# Reading a nanobody's grip on a HicA toxin, one mutation at a time

F60 is the residue to look at first. It is a phenylalanine on a helix of the target, a HicA family toxin from bacteria, and it offers a greasy aromatic face to any binder. D56, L57, R63 and Q64 lie near it on the helices. Beyond them, the strand lysines K41 and K43 and the loop residues H25, S45, K49 and P50 make a more polar, largely positive surface.

The binder is a nanobody, a single antibody domain that reaches its target mostly through three loops: CDR1, CDR2 and CDR3. Both chains are numbered sequentially, without an antibody scheme. Everything below is computed, not measured: the structures are models, and the outcomes come from a model's judgment of the interface.

Target sequence: MAVREKRQIEGALERKGFTCRVTDHKYYYYYSLAGKKTLVKTKVSLGGKPKTIGGDLLSFMARQCKLTTPEFLELVDCTMDQKIYERVLFDRGLSLE

Starting nanobody: EVQLVESGGGVVQPGGSLRLSCAASGSIFDDNVMAWYRQAPGKQRELVALIFDDGNIDSADSVKGRFTISRVNAKDTVYLQMNSLRPEDTALYYCYMLQYGRDDDVSYWGQGTLVTVSS

Backbone model:
């Protein structure tokens, strides 16, 4: 099934409005285009192994981002930009203010 | 290591209710996802509902409004409240856990508990 490089996912999240905070994991918090810290967040392990993310973990990350897995892959592959992502969040009832 | 033990399955009439429980034991991390999957005869295993360590939940469209997942973090137990049961909900229900480790994530499966919905 679908698998992506961890670094690719991390980079995509940062380009799409997520800010990384490192503690026991790398936590990614979505900040809206208006600058609001939203309730949308996800995380990845600190270590360099595994180098890829797939399977249930990929699906769970997608759900945390309020996306289906195919939509999350669009975000990671940069066929969905932040404007489109924020519209999806708005349509799904997320408070962006 | 983690062990998952399901309970609460049984035979129920259409429109009835059941509550499934899954007790997790062993080396349980605070950062985990717990979920229920099900597999009906001749079908692929499918996600029913999940709950993240922060309390966020999600569920399959086919069970929304009828099934509710919950957990007691202090006891590492997850529940599935199943209301308005239908014959198509008949399946072997599995407890699942994904633990977020420092370098990797590890998944665990229970043995399953059978739910039969028939008159």
């Amino acid at each position: 099934m679908a698998v992506r490089e961890k670094r690719q996912i991390e980079g995509a999240l940062e380009r799409k409005g997520f800010t990384c905070r490192v503690t026991d994991h790398k936590y990614y918090y979505y900040y809206s285009l208006a600058g609001k810290k939203t309730l949308v967040k996800t995380k990845v392990s600190l270590g360099g192994k595994p180098k890829t993310i797939g399977g249930d973990l990929l699906s769970f990350m997608a759900r945390q981002c309020k996306l289906t897995t195919p939509e999350f892959l669009e975000l990671v592959d940069c066929t969905m930009d932040q404007k489109i992502y924020e519209r999806v969040l708005f349509d799904r009832g997320l408070s962006l203010e | 290591e983690v062990q998952l033990v399901e309970s609460g399955g049984g035979v129920v009439q259409p429109g009835g209710s059941l509550r499934l429980s899954c007790a997790a034991s062993g080396s349980i991390f605070d950062d985990n996802v717990m979920a229920w999957y099900r597999q009906a005869p001749g079908k692929q295993r499918e996600l029913v509902a999940l709950i993240f360590d922060d309390g966020n939940i999600d569920s399959a469209d086919s069970v929304k409004g009828r099934f509710t997942i919950s957990r007691v973090n202090a006891k590492d137990t997850v529940y599935l409240q199943m209301n308005s049961l239908r014959p198509e909900d008949t399946a072997l229900y599995y407890c699942y856990m994904l633990q977020y480790g420092r370098d990797d994530d590890v998944s665990y499966w229970g043995q399953g508990t059978l739910v039969t919905v028939s008159s």

In the starting model, V33, L50, F52, Y96 and L98 of the binder gather around F60, while its D31, D53, D54 and D58 pair with positive residues of the target. Each mutant is compared with the parent, the best design so far.

## F60 and the nearby CDR3 loop

Does the F52T mutation, in CDR2, tend to improve or spoil binding to the target?

Prediction: It tends to spoil it, by a wide margin. In the parent, F52 lies against the target's F60 and Q64. With T52 the model settles on no pose it trusts. Threonine is smaller, more polar and not aromatic, so it probably gives F60 too little to rest on. The parent stays.

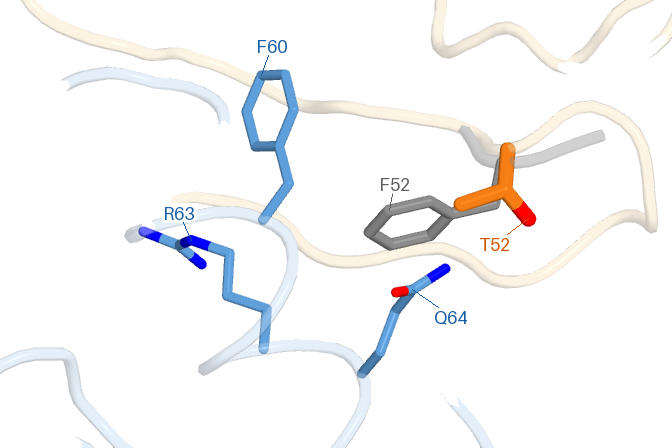
F52T, with the old side chain in gray, the new one in orange and the target's F60, R63 and Q64 in blue, laid onto the parent's pose. In every panel, a dashed line is a polar contact in that particular model; the discussion ignores those that don't recur across predictions.

Does R102K, in CDR3, bring about stronger binding than the parent's?

Prediction: No; binding about matches the parent's. R102 joins the target's L46 and G47 through backbone-to-backbone hydrogen bonds, and K102 keeps only the one with G47. The side chain stays positive and the main link doesn't depend on it, which may be why so little changes. The parent stays.

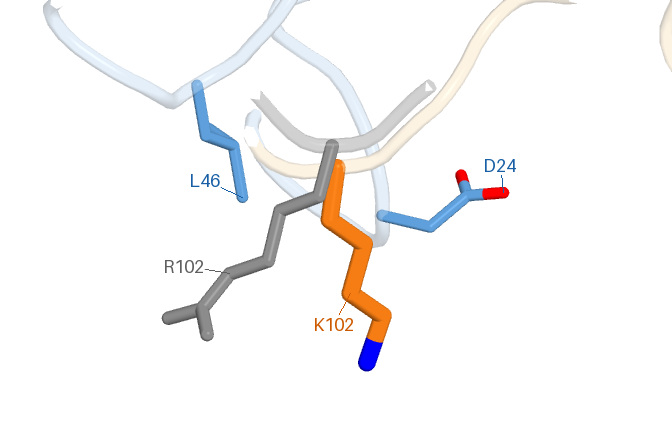
R102K beside D24 and L46 of the target.

Do G101R and D105Y, made together in CDR3, improve binding, or are they a liability?

Prediction: They improve it, plainly. D105 has almost no contact with the target, only a light touch on L57. Y105 lies against V44, S45, P50 and L57 and hydrogen-bonds to S45, including its backbone. Position 101 keeps the same backbone hydrogen bond to H25. The new tyrosine's aromatic surface probably helps, but the pair can't divide the credit. This mutant becomes the parent.

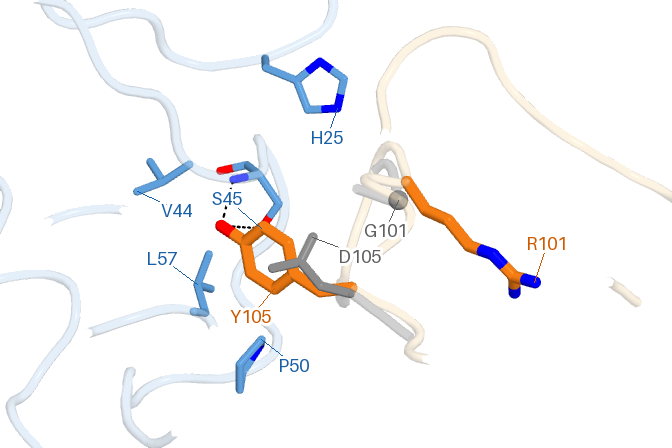
G101R and D105Y near H25, V44, S45, P50 and L57 of the target.

Do N56Y, in CDR2, and R102G, in CDR3, tend to improve or spoil binding when combined?

Prediction: They tend to spoil it, by a wide margin. N56 has no steady contact with the target, whereas R102 lies against L46 and bonds through its backbone to L46 and G47. The model finds no dependable pose for the mutant. Glycine removes a side chain and its charge, but tyrosine arrives at the same time, so the cause stays open. The parent stays.

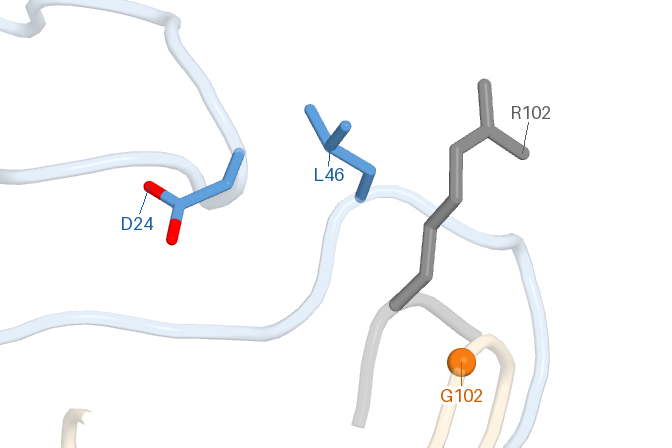
R102G laid onto the parent's pose, with D24 and L46 of the target.

## F60, D56 and the S45 loop

Does F52H bring about stronger binding than the parent's?

Prediction: No, binding weakens greatly. This is the CDR2 position that rests on F60 and Q64, and again the mutant has no trustworthy pose. Histidine is aromatic, but it is smaller and more polar than phenylalanine. Together with F52T, this suggests that the position needs a large, greasy ring. The parent stays.

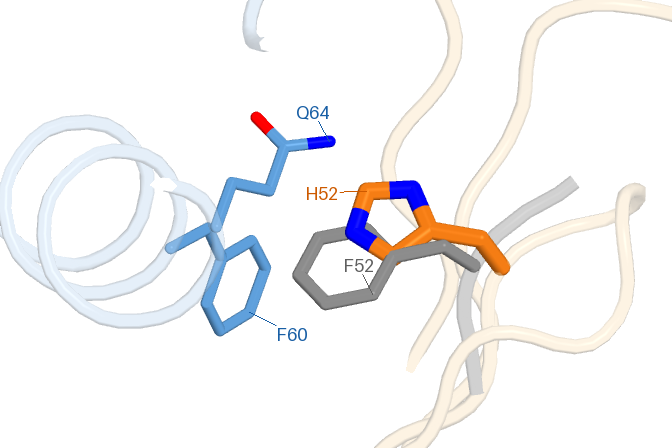
F52H laid onto the parent's pose, with F60 and Q64 of the target.

Do L50R, in CDR2, and Y96K, in CDR3, improve binding together, or are they a liability?

Prediction: They're a liability, and a large one. L50 sits against F60. Y96 also lies against F60 and reaches D56, where it makes a hydrogen bond. The mutant puts two positive side chains in their place, and no reliable pose emerges. Charge probably suits the greasy F60 poorly, though this pair doesn't show which mutation matters more. The parent stays.

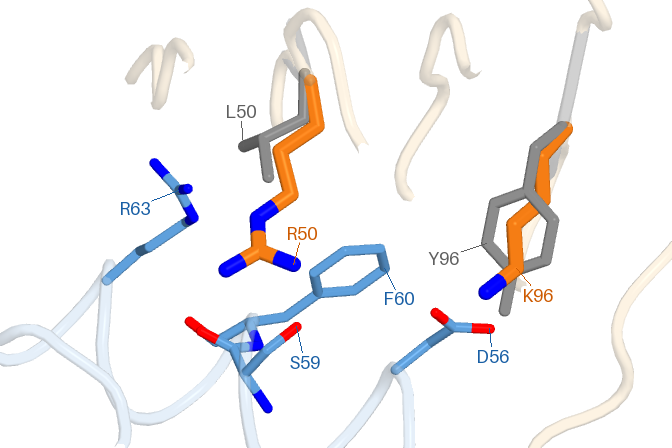
L50R and Y96K laid onto the parent's pose, with D56, S59, F60 and R63 of the target.

Do R101L and Y105A, both in CDR3, tend to improve or spoil binding?

Prediction: They tend to spoil it, plainly. A105 keeps only a light touch on L57, losing the tyrosine's contacts with V44, S45 and P50 and its hydrogen bonds to S45. L101 still bonds to H25 through its backbone. D103 gains a hydrogen bond to the backbone of G47, but R102 loses its own link there. The lost aromatic surface is a likely factor, yet R101L may contribute too. The parent stays.

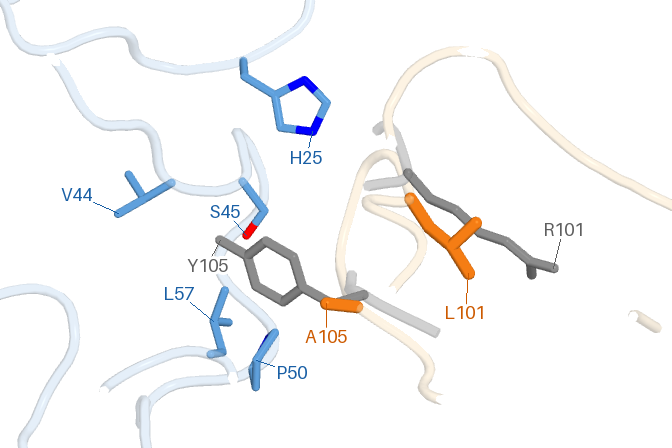
R101L and Y105A near H25, V44, S45, P50 and L57 of the target.

Does L50R, now on its own, bring about stronger binding than the parent's?

Prediction: No, binding weakens greatly. The leucine's contact with F60 gives way to a mutant with no settled pose. Arginine brings a positive charge to a greasy spot that also has the target's positive R63 nearby, a likely clash of character. This mutation alone is enough for a large loss, while the effect of Y96K remains unknown. The parent stays.

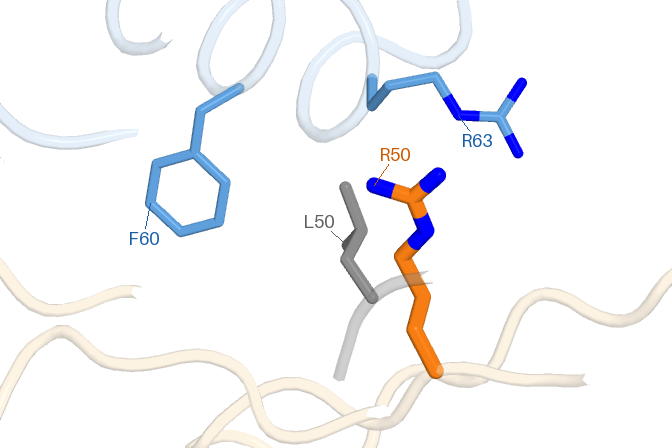
L50R with F60 and R63 of the target.

Do N56Y and R102D improve binding, or are they a liability?

Prediction: They're a liability, again a large one. As with N56Y and R102G, the model can't place the mutant with confidence. Here the positive R102, which lies beside L46, becomes negative. That reversal may hurt, but N56Y is present in both failed pairs, so neither mutation can be blamed alone. The parent stays.

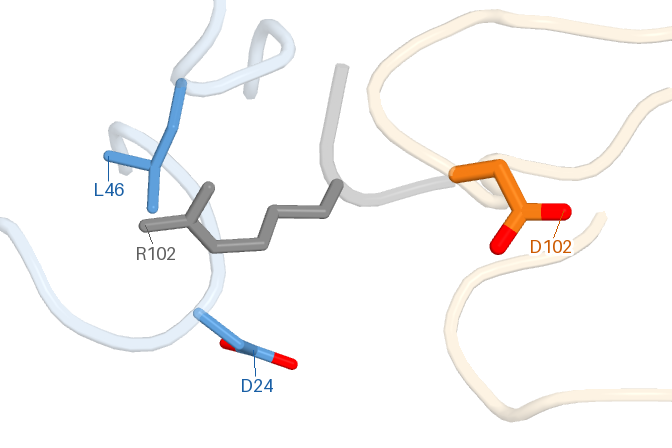
R102D laid onto the parent's pose, with D24 and L46 of the target.

## K41, H25 and the tip of CDR3

Do D54E, in CDR2, and L98Y, in CDR3, tend to improve or spoil binding together?

Prediction: They tend to spoil it, by a wide margin. D54 forms a salt bridge with K41, but E54 only grazes K41 and Q64, although it carries the same charge. Y98 still rests on L57 and F60, as L98 does. The weakened pairing with K41 may be part of the reason, but the two mutations aren't separated here. The parent stays.

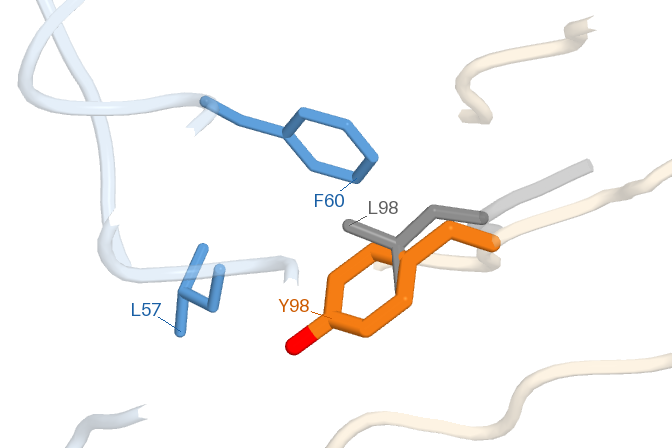
L98Y with L57 and F60 of the target.

Does R101G bring about stronger binding than the parent's?

Prediction: No, binding plainly weakens. Oddly, the listed contact doesn't change: R101 and G101 both make a backbone hydrogen bond to H25. The contacts therefore don't explain the loss. It does suggest that the arginine side chain contributes something when Y105 is present. The parent stays.

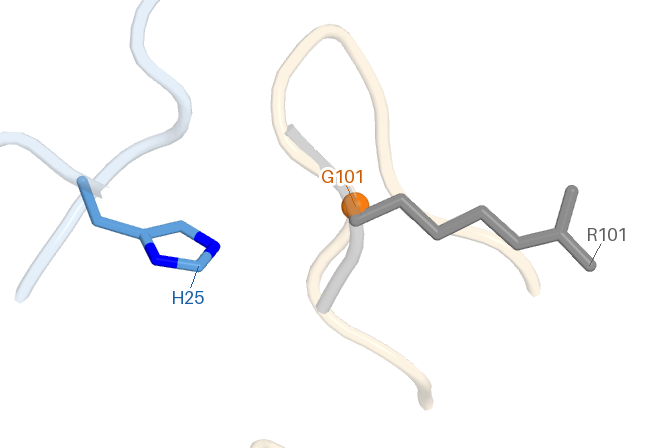
R101G beside H25 of the target.

Does D104Y, in CDR3, improve binding, or is it a liability?

Prediction: It's a liability, and a large one. D104 only grazes S45, K49 and P50, and Y104 does little more than brush S45 and K49. The larger changes are elsewhere: D54 loses its close packing with K41, L98 leaves L57, and R102 loses its backbone link to G47. Removing a negative charge near K49 may contribute. The parent stays.

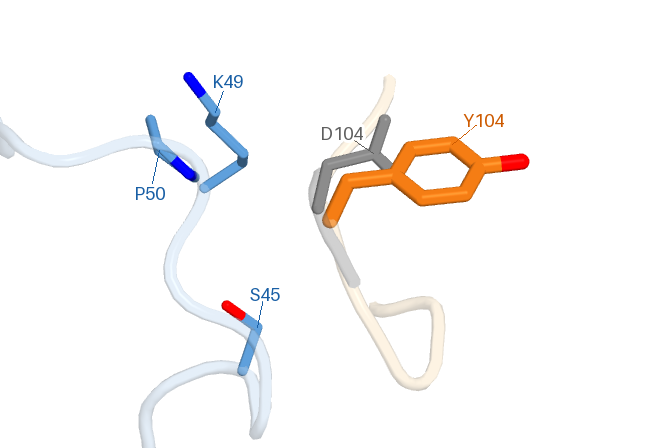
D104Y near S45, K49 and P50 of the target.

Does D31I, in CDR1, tend to improve or spoil binding?

Prediction: It tends to improve it, plainly. D31 bonds to H25 and forms a salt bridge with K43, but it also sits close to the target's D24, which has the same negative charge. I31 has no steady contact, and the whole pose shifts. D30 now bonds to H25, while Y100 rests on S45 and bonds to the backbone of K49. Y37 loses its hydrogen bond to D56. Relief from the repulsion at D24 may outweigh the losses. This mutant becomes the parent.

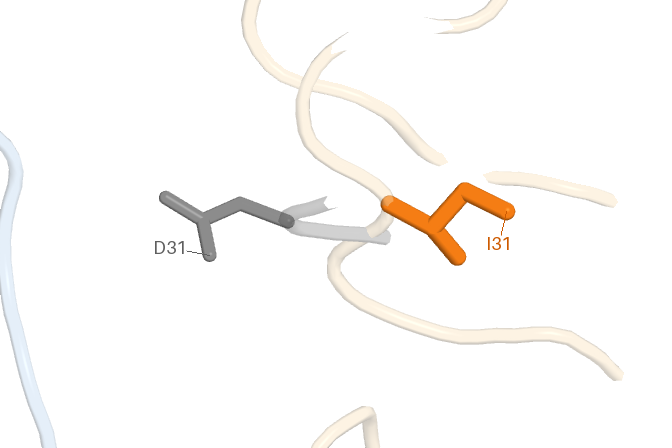
D31I, with the old binder laid onto the new pose and no target residue close enough to be drawn.

## Between F60 and K49

Does L50F bring about stronger binding than the parent's?

Prediction: No, binding weakens greatly, even though F50 touches both F60 and R63. Y105 gains contact with S45, but L98 loses its place against F60. The bulkier ring probably crowds its neighbors, so more contact at one position doesn't mean a better interface. The parent stays.

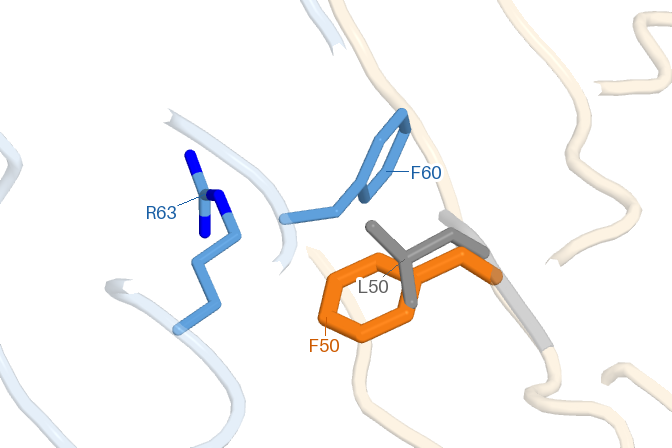
L50F with F60 and R63 of the target.

Do D30Q, in CDR1, and D54S, in CDR2, improve binding, or are they a liability?

Prediction: They're a liability, and a large one. Q30 bonds to D24 instead of H25, and S54 only grazes K41, without a salt bridge. Y100 also loses its bond to the backbone of K49. Two negative charges disappear from a binder facing a positive surface, a plausible reason, but the pair leaves their shares unresolved. The parent stays.

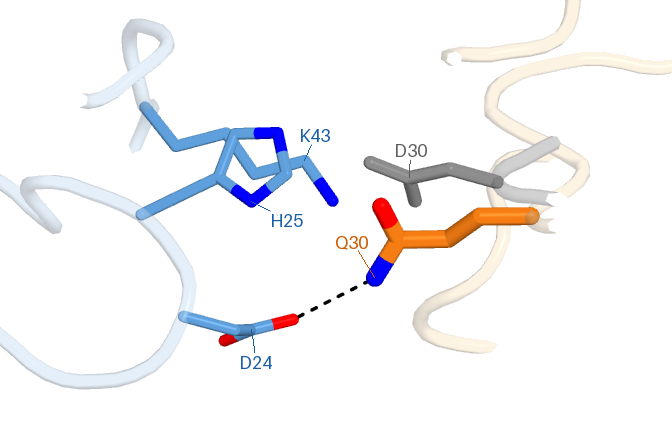
D30Q near D24, H25 and K43 of the target.

Does Y100W, in CDR3, tend to improve or spoil binding?

Prediction: It tends to spoil it, plainly. W100 spreads over S45, K49 and P50, but the tyrosine's hydrogen bond to the backbone of K49 is gone, and D54 packs less closely with K41. The extra aromatic surface apparently doesn't repay that lost polar contact. The parent stays.

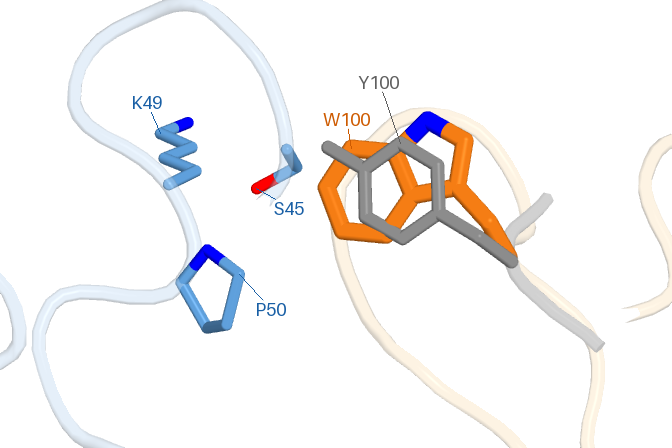
Y100W near S45, K49 and P50 of the target.

Does S59R, in CDR2, bring about stronger binding than the parent's?

Prediction: No; binding about matches the parent's. S59 only brushes R63, and R59 has no steady contact with the target. With so little at stake before or after, a neutral result is unsurprising. The parent stays.

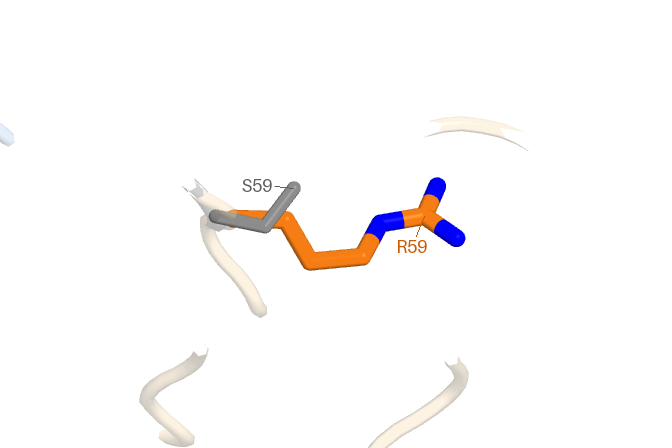
S59R, with no target residue close enough to be drawn.

Does L98F, in CDR3, improve binding, or is it a liability?

Prediction: It's a liability, and a large one. F98 touches D56 as well as L57 and F60, but Y100 leaves S45 and the backbone of K49 for H25 and K43, and D103 loses K49. The larger ring probably disturbs the rest of the loop. The parent stays.

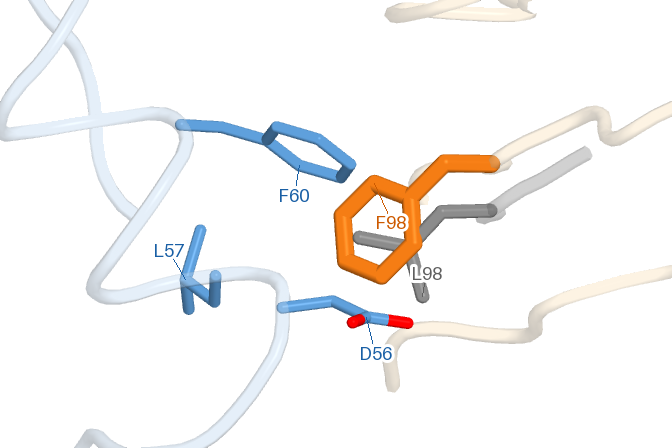
L98F with D56, L57 and F60 of the target.

Does D54Y, in CDR2, tend to improve or spoil binding?

Prediction: It tends to spoil it, plainly. Y54 still lies against K41 and gains a hydrogen bond to Q64, but it can't keep the salt bridge. Losing a negative charge opposite a lysine is the likely cost. The parent stays.

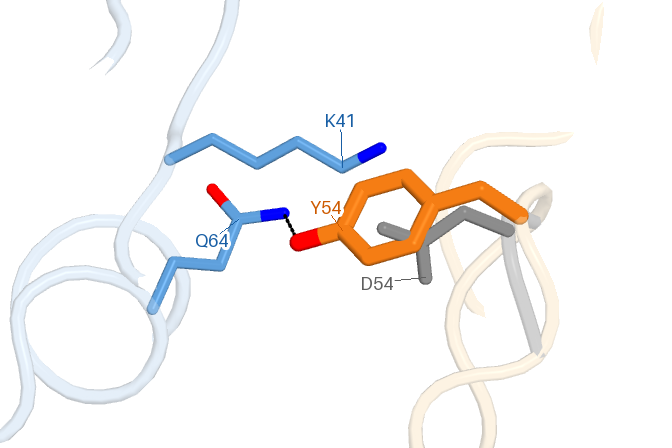
D54Y near K41 and Q64 of the target.

The best design overall therefore carries D31I, G101R and D105Y, and is predicted to bind far better than the starting nanobody.

Final nanobody: EVQLVESGGGVVQPGGSLRLSCAASGSIFDINVMAWYRQAPGKQRELVALIFDDGNIDSADSVKGRFTISRVNAKDTVYLQMNSLRPEDTALYYCYMLQYRRDDYVSYWGQGTLVTVSS

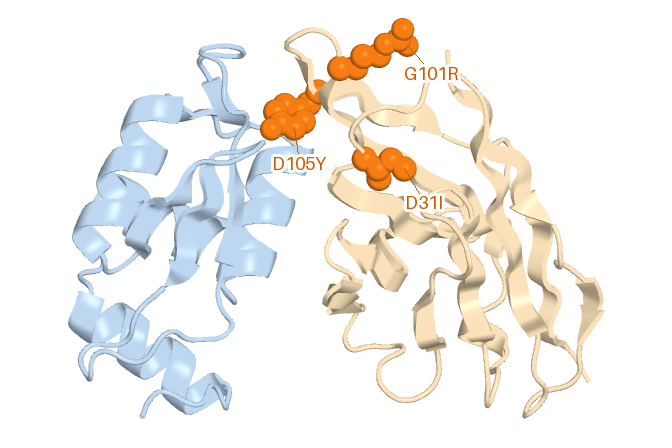
The whole final complex, with the target in pale blue, the binder in pale orange and the side chains that differ from the start as orange spheres.

## What this target wants from a binder

Around F60, the predictions favor snug, greasy side chains. Position 52 wants phenylalanine, since threonine and histidine both fare far worse. Position 50 wants leucine, neither charged arginine nor bulkier phenylalanine. Position 98 also favors leucine over phenylalanine; tyrosine was tried there only alongside D54E. Y96 touches both F60 and D56, but its own importance is untested.

Facing the lysines, keep negative charge. D54 is favored over tyrosine, and its glutamate and serine versions also fail, though always with a second mutation. D53 and D58 make modelled salt bridges with K43 and R63 and are sensible to keep, though untested. Charge still needs the right place: near the target's D24, isoleucine is favored over aspartate at position 31.

Along CDR3, Y100 is favored over tryptophan, D104 over tyrosine, and R101 over glycine, the last for reasons the contacts don't show. Y105 makes attractive contacts with S45, P50 and L57, but its benefit was never isolated. Position 102 accepts lysine, while glycine and aspartate remain unresolved because N56Y came with both. Position 59 appears tolerant.

Above all, avoid judging a mutation by its new contacts alone. Several larger rings here touch more of the target, yet are predicted to weaken the interface as a whole.